# Engineering a minibinder against the lactam utilization protein LamB

The target is the lactam utilization protein LamB, or possibly one domain of it. Its binding site combines strands available for backbone pairing with flanking helices and loops that carry hydrophobic and charged side chains.

Target sequence: MQKGPDDELMPMIDLANVACGFHGGDPVTMHKTIKLAKKYNVPVGAHPSLPDREGFGRRYIDISPADLYDQLVYQIGALVGMLRAEGMELNHVKTHGYLYRFTQASEEHCEAVIRAIKLFNVPCVQVAGSRQEKMAAKFGVPFIPEFYPDLHYDTAGGLVPLLTSSRVPIDTIKEKVEKLINQDIVLTQENEPVRIGLEGRSFSCCIHSDLPSKSRNGQSIAQSPKLTQAGQTL

The binder has 79 residues and meets this site with two helices and two strands.

Starting binder sequence: GDDDVDEELEELFRLMKEYDDPWWKELQEFLTRVVREKVGEDNLDSVTIFFFKQLEVDVDEDGDDVPEFFDSIYVKRNN

The predicted pose of the binder on its target:
Amino acid sequence: MQKGPDDELMPMIDLANVACGFHGGDPVTMHKTIKLAKKYNVPVGAHPSLPDREGFGRRYIDISPADLYDQLVYQIGALVGMLRAEGMELNHVKTHGYLYRFTQASEEHCEAVIRAIKLFNVPCVQVAGSRQEKMAAKFGVPFIPEFYPDLHYDTAGGLVPLLTSSRVPIDTIKEKVEKLINQDIVLTQENEPVRIGLEGRSFSCCIHSDLPSKSRNGQSIAQSPKLTQAGQTL
Amino acid sequence: GDDDVDEELEELFRLMKEYDDPWWKELQEFLTRVVREKVGEDNLDSVTIFFFKQLEVDVDEDGDDVPEFFDSIYVKRNN
Repeated sequence: MQKGPDDELMPMIDLANVACGFHGGDPVTMHKTIKLAKKYNVPVGAHPSLPDREGFGRRYIDISPADLYDQLVYQIGALVGMLRAEGMELNHVKTHGYLYRFTQASEEHCEAVIRAIKLFNVPCVQVAGSRQEKMAAKFGVPFIPEFYPDLHYDTAGGLVPLLTSSRVPIDTIKEKVEKLINQDIVLTQENEPVRIGLEGRSFSCCIHSDLPSKSRNGQSIAQSPKLTQAGQTL
Repeated sequence: GDDDVDEELEELFRLMKEYDDPWWKELQEFLTRVVREKVGEDNLDSVTIFFFKQLEVDVDEDGDDVPEFFDSIYVKRNN
């Protein structure tokens, strides 16, 4: 029995966001990752970016809305092709890096992104209160808003990078989550309240994880949360 | 090489499924309590809470980038 449309669009089990070859990944590693996701029963979403491998998708690139649309369709489509090869379907799209800031600053680029995602008929996952959320609503694209209690917000409801790589103390996270849930408020760096507008909607809270510091070949797999400009690590 | 990347990718998925973080468990318990108090005992069926991980897989064959994990909480409003 299907619940409601929102209930069908994003299963809430462990997810993989797979780079589509522009900021990271390549066709071989994309397919290997999909096979592993299948083995471990992990739904796969596309994680497309600007064509900035050297900057890991986190730098501005001057690109027209039309060219951006084509680059997103290319990236998402490539992953869909590989998913079909394994009998899987695309679960969602979550844009990576600077695309968040680009779509906050440019309505035309935001529209290009949302129109590209609409072609694949899956939810868009991104920052709550973002221009992407508003544009998704305009074009009828399901949206899963994300809150990042381990980051700061600005007065417009956008994300602000942290100055430290240390994990935020758990009591601070608890306070932020409690204010969000009970009062629909996030706090700026100056402790000014900003209303986000949950309005009884489903939403996700995402917190950067630490993993054990020892990893493959003497390198860490994960450490403290990465600090970026608002929205770039998404 | 390729065998090293394959082993590292699989270890990420294994950790995703198996790593138990007491810090995260404490937060799960806290959030569950806050949500239940917010909706009230008579309305617990109005919401479902999912605790899950997201893995951002950005590694190429050179292994230059380190993937990121998120501990995620999805609060679903049941209609």

All structures and binding outcomes here are computed, not measured. Each round compares a variant with the parent, the best design so far. Mutations always refer to the binder, and target residues are identified as such.

## Round 1: Q54M/L55F

Given Q54M/L55F, binding is expected to diminish, so the parent stays. In strand 1, Q54 hydrogen-bonds to target N17, K94 and E146. Methionine lies against target L15 and N17 but cannot replace those bonds, which may explain the decline. Position 55 pairs with the target backbone as either leucine or phenylalanine, although its share of the effect cannot be separated.

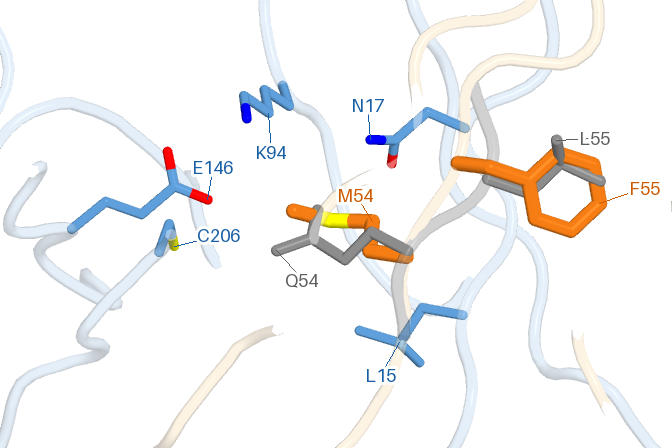
Q54M/L55F, with old side chains in gray, new ones in orange, and target L15, N17, K94, E146 and C206 in blue. These views use one predicted model apiece and draw its polar contacts as dashes; the text counts only contacts that most of the models share.

## Round 2: W23F/F70D

The bottom line on W23F/F70D is poorer predicted binding, and the pair is dropped. In helix 2, the smaller ring at 23 loses target I207. In strand 2, F70 rests against target Y148, I207 and H208, whereas aspartate reaches only target C206. Placing a charge on this largely nonpolar patch is a plausible cost, but two residues change and the binder also shifts.

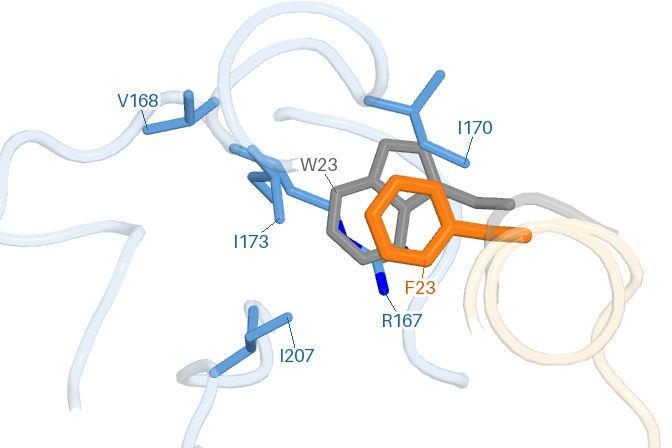
W23F beside target R167, I170, I173 and I207.

## Round 3: D6E/D58G

The D6E/D58G variant is predicted to bind more tightly and becomes the parent. In helix 1, E6 still touches target K32 but lacks the earlier salt bridge. In strand 1, G58 keeps its backbone bond to target G25 while giving up target A19, H23 and F56. These losses do not explain the gain; glycine may relieve backbone strain, but neither mutation is tested alone.

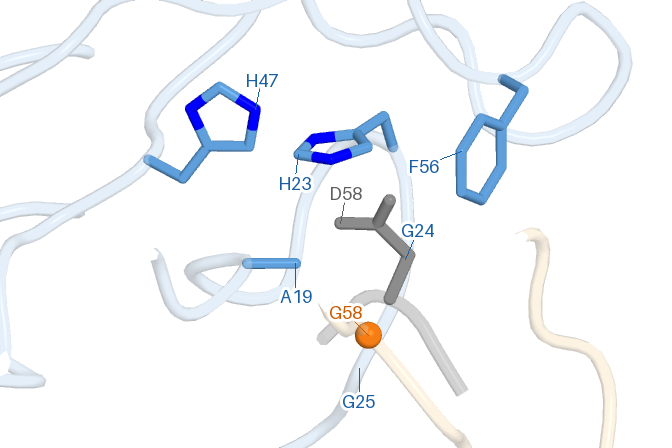
D58G beside target A19, H23, G25 and F56.

## Round 4: I73F

With I73F, computed binding improves over the parent, and the mutation is carried forward. I73, in strand 2, pairs with target C205 through its backbone. Phenylalanine preserves that pairing, settles against target V177 and C205, and makes a backbone hydrogen bond to target S204. The larger ring probably fills hydrophobic space between the target's helix and strand.

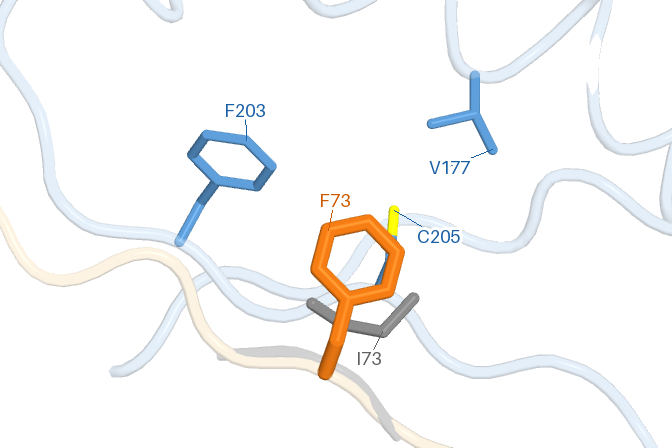
I73F beside target V177, F203 and C205.

## Round 5: E11A/E26R

In short, E11A/E26R is predicted to bind far worse, and the parent is retained. Position 11, in helix 1, has no lasting target contact in either form. In helix 2, E26 forms a salt bridge with target K174, and arginine puts a positive charge beside that same lysine. The binder also moves on the target. Repulsion is the likeliest cause, though E11A could contribute.

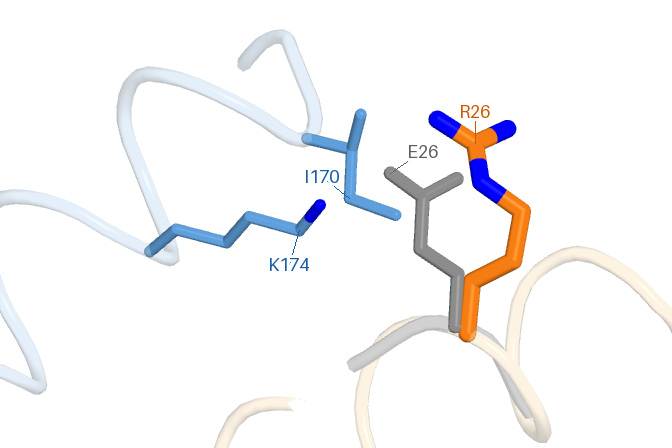
E26R beside target I170 and K174.

## Round 6: D65V/P67G

D65V/P67G improves predicted binding, and both mutations join the parent. Neither strand 2 position holds the target steadily before or after, although P67 grazes target L227. Elsewhere, binder V59 takes over from G58 in pairing with target G25, and binder F13 regains target A16. The benefit may be indirect, perhaps because replacing a rigid proline lets the strands settle differently.

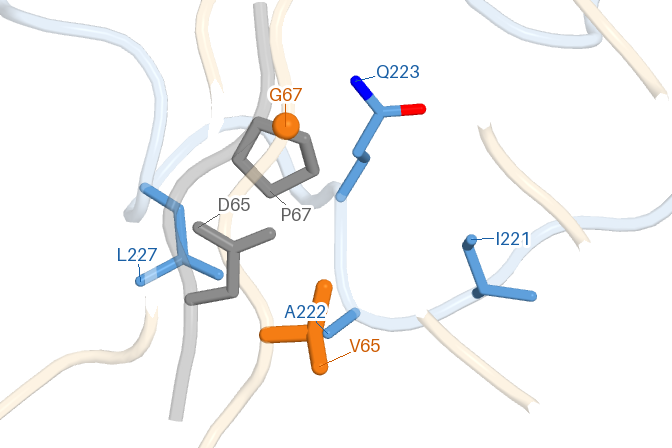
D65V/P67G near target I221, A222, Q223 and L227.

## Round 7: Y19D/W23Q

Given Y19D/W23Q, binding is expected to be essentially unaltered, so the parent stays. Loop position 19 has no persistent target partner with either residue. W23 leans on target R167 and I170, which glutamine only brushes. The large ring therefore seems to contribute little in this parent.

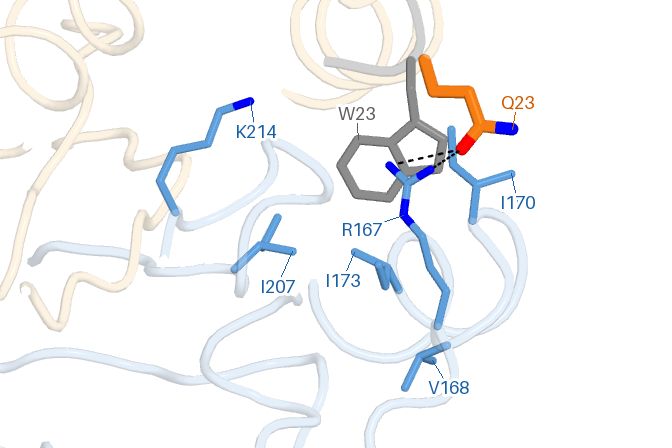
W23Q beside target R167, I170, I173 and I207.

## Round 8: W23F/D71Y

The verdict on W23F/D71Y is that predicted binding is unaffected, and neither mutation is kept. F23 trades target R167 for I173 while retaining target I170. In strand 2, Y71 preserves the backbone pairing with target I207 and adds contact with target S209. Tolerance of W23F here points toward F70D as the liability in round 2, although the parents differ.

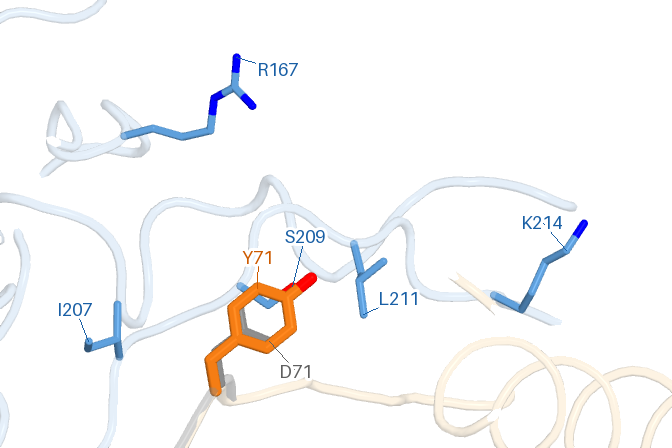
D71Y beside target R167, I207, S209 and L211.

## Round 9: F13Y/D71V

The F13Y/D71V variant is predicted to be on par with the parent and is set aside. F13, in helix 1, nestles among target A16, T33, L36, A37, Y40 and V42. Tyrosine occupies the same pocket and hydrogen-bonds to target T33, while V71 adds side-chain contact with target I207. The cost of burying a hydroxyl may cancel the value of its bonds.

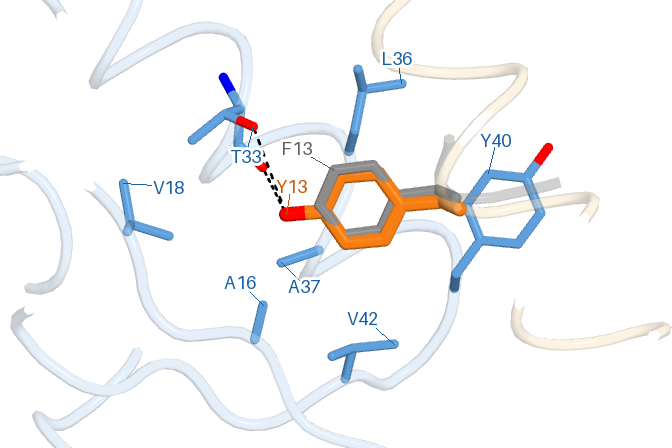
F13Y among target A16, T33, L36, A37, Y40 and V42.

## Round 10: F30H

With F30H, computed binding holds steady, and the parent is unchanged. F30, in helix 2, lies across target K174 and E178. Histidine keeps both contacts and adds a hydrogen bond to the glutamate. On a charged surface, competition from water may leave such a bond with little net value.

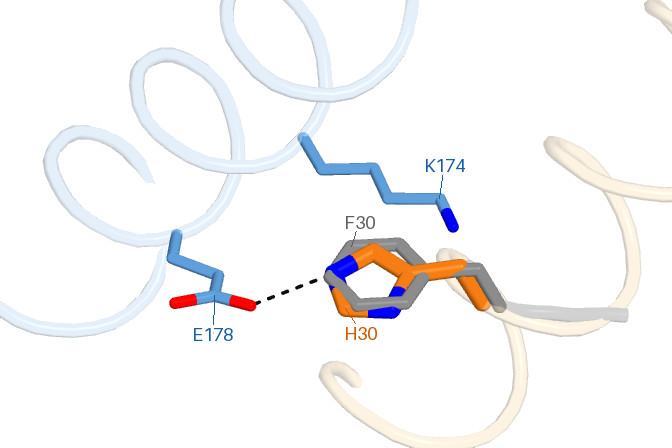
F30H beside target K174 and E178.

## Round 11: E68K

In brief, E68K brings no predicted change and is not adopted. E68, in strand 2, only skims target H208. Lysine sits near the like charge of target R58, while binder D71 gains a salt bridge to target R167. The effects may offset each other, or this loosely engaged position may simply tolerate either charge.

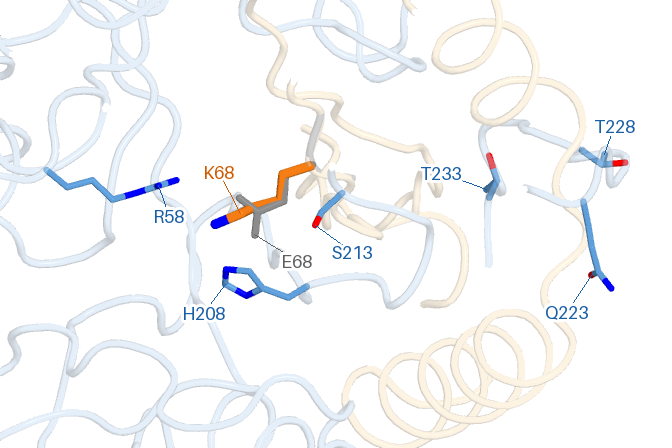
E68K near target R58, H208, S213 and Q223.

## Round 12: F30I

F30I has no appreciable effect on predicted binding, so F30 remains. Isoleucine keeps contact with target K174 but loses target E178, suggesting that a ring is optional here. Binder E26 also loses its salt bridge to target K174 without evident penalty. This hints that round 5 suffers from more than a missing bridge, as repulsion would imply.

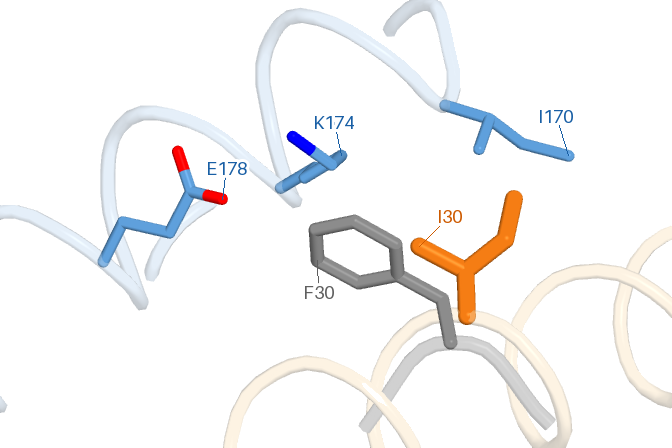
F30I beside target I170, K174 and E178.

## Round 13: E56D/V57I

Given E56D/V57I, expected binding is about the same, and the parent stays. In strand 1, the shorter D56 loses the salt bridge to target K94, but keeps a hydrogen bond to target H47 and adds one to target N17. I57 retains its backbone pairing and extends to target T33. One polar interaction may be substituting for another.

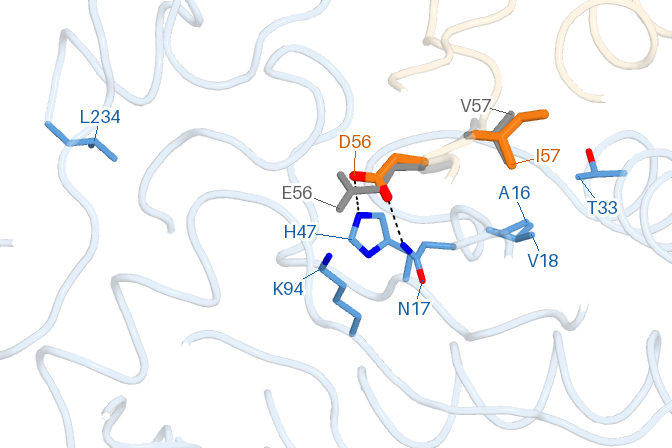
E56D/V57I beside target N17, V18, T33, H47 and K94.

## Round 14: R14Y/F30E

The upshot of R14Y/F30E is unchanged predicted binding, and the pair is not kept. Position 14, in helix 1, makes only glancing contact with target Y40 either way. E30 leaves target E178, touches target I170 and forms a salt bridge with target K174, while binder E26 loses its own. The lysine appears merely to exchange partners.

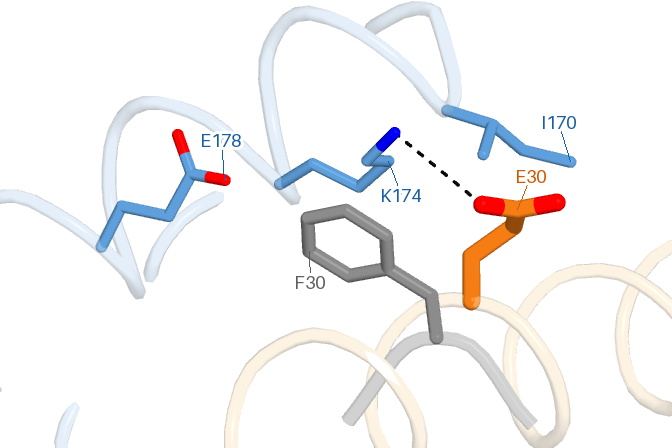
F30E beside target I170, K174 and E178.

## Round 15: F50T/E56D

The F50T/E56D variant is modelled as binding about as well as the parent, which is retained. In strand 1, threonine touches target M12 as F50 does, so a large ring seems unnecessary there. D56 again exchanges the salt bridge with target K94 for a hydrogen bond to target N17.

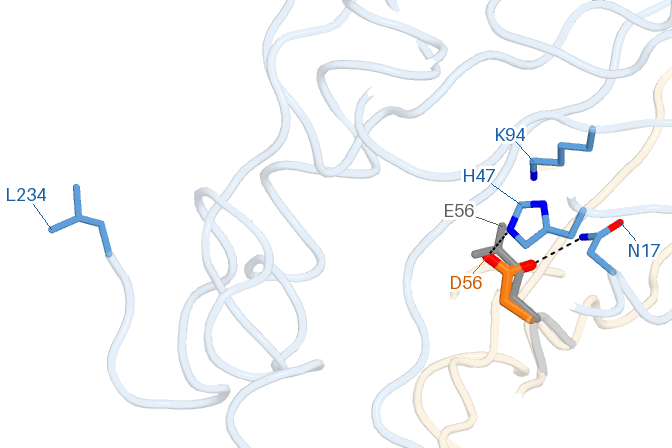
E56D beside target N17, H47 and K94.

## Round 16: V57I

With V57I alone, predicted binding stays level, so valine remains. Both residues pair with the backbone of target N17 and A19 and touch target V18. The extra methyl group reaches target T33 without apparent benefit, suggesting that either β-branched residue supports the strand adequately.

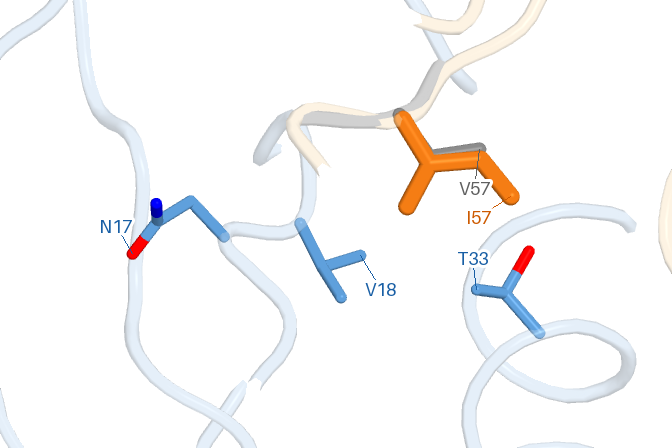
V57I beside target N17, V18 and T33.

## Round 17: D71E/R77Y

Put briefly, D71E/R77Y is expected to change little, and it is not carried forward. E71 keeps the backbone pairing with target I207, as does every residue tried there. At the end of strand 2, Y77 retains arginine's contacts with target G200, R201 and S202 and adds target F203. Binder K38 meanwhile loses target N182, possibly offsetting that addition.

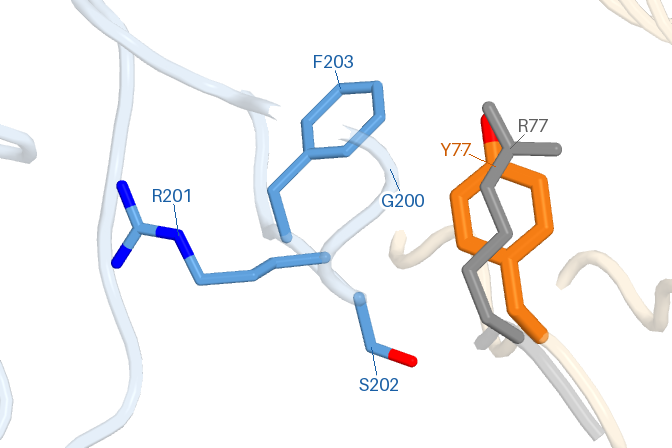
R77Y beside target G200, R201, S202 and F203.

## What this target wants from a binder

The best design is the round 6 variant, which carries D6E/D58G/D65V/P67G/I73F. It is predicted to bind far better than the start, with a confidently modelled interface.

Final binder sequence: GDDDVEEELEELFRLMKEYDDPWWKELQEFLTRVVREKVGEDNLDSVTIFFFKQLEVGVDEDGDVVGEFFDSFYVKRNN

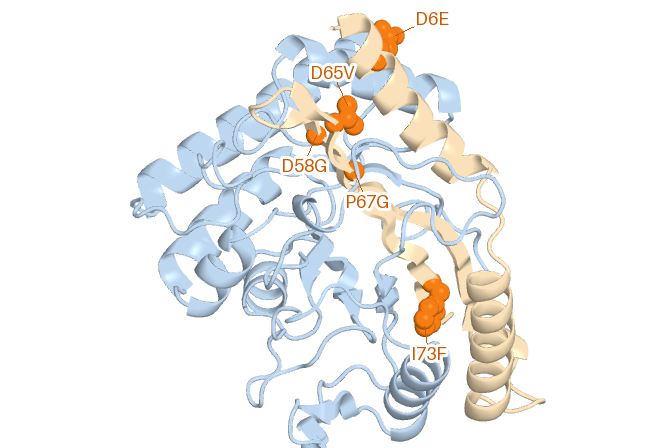
The final complex, with the target in pale blue, the binder in pale orange and side chains that differ from the start as orange spheres.

The predictions favor a binder that pairs with two target strands. Binder residues 53, 55 and 57 bond to the backbone of target L15, N17 and A19, while binder residues 69, 71, 73 and 75 follow target S209, I207, C205 and F203. Aromatic side chains accompany this framework: binder F13 sits against the target helix bearing L36, F52 and Y74 meet target M12, and F70 covers target Y148. The clearest single preference is phenylalanine over isoleucine at 73, where the ring finally lies against target F203 and C205.

The predictions also favor glycine at binder positions 58 and 67, though only tested alongside E6 and V65, respectively. They support keeping a hydrogen-bonding glutamine at 54 and an acidic side chain near target K174. Binder positions 23, 30 and 71 accept varied chemistry, and 13, 56 and 57 accept conservative changes, all without predicted gain. The features to avoid, each inferred from a double mutation, are a nonpolar residue at 54, an acid in place of the ring at 70 and, above all, a positive charge at 26 facing target K174.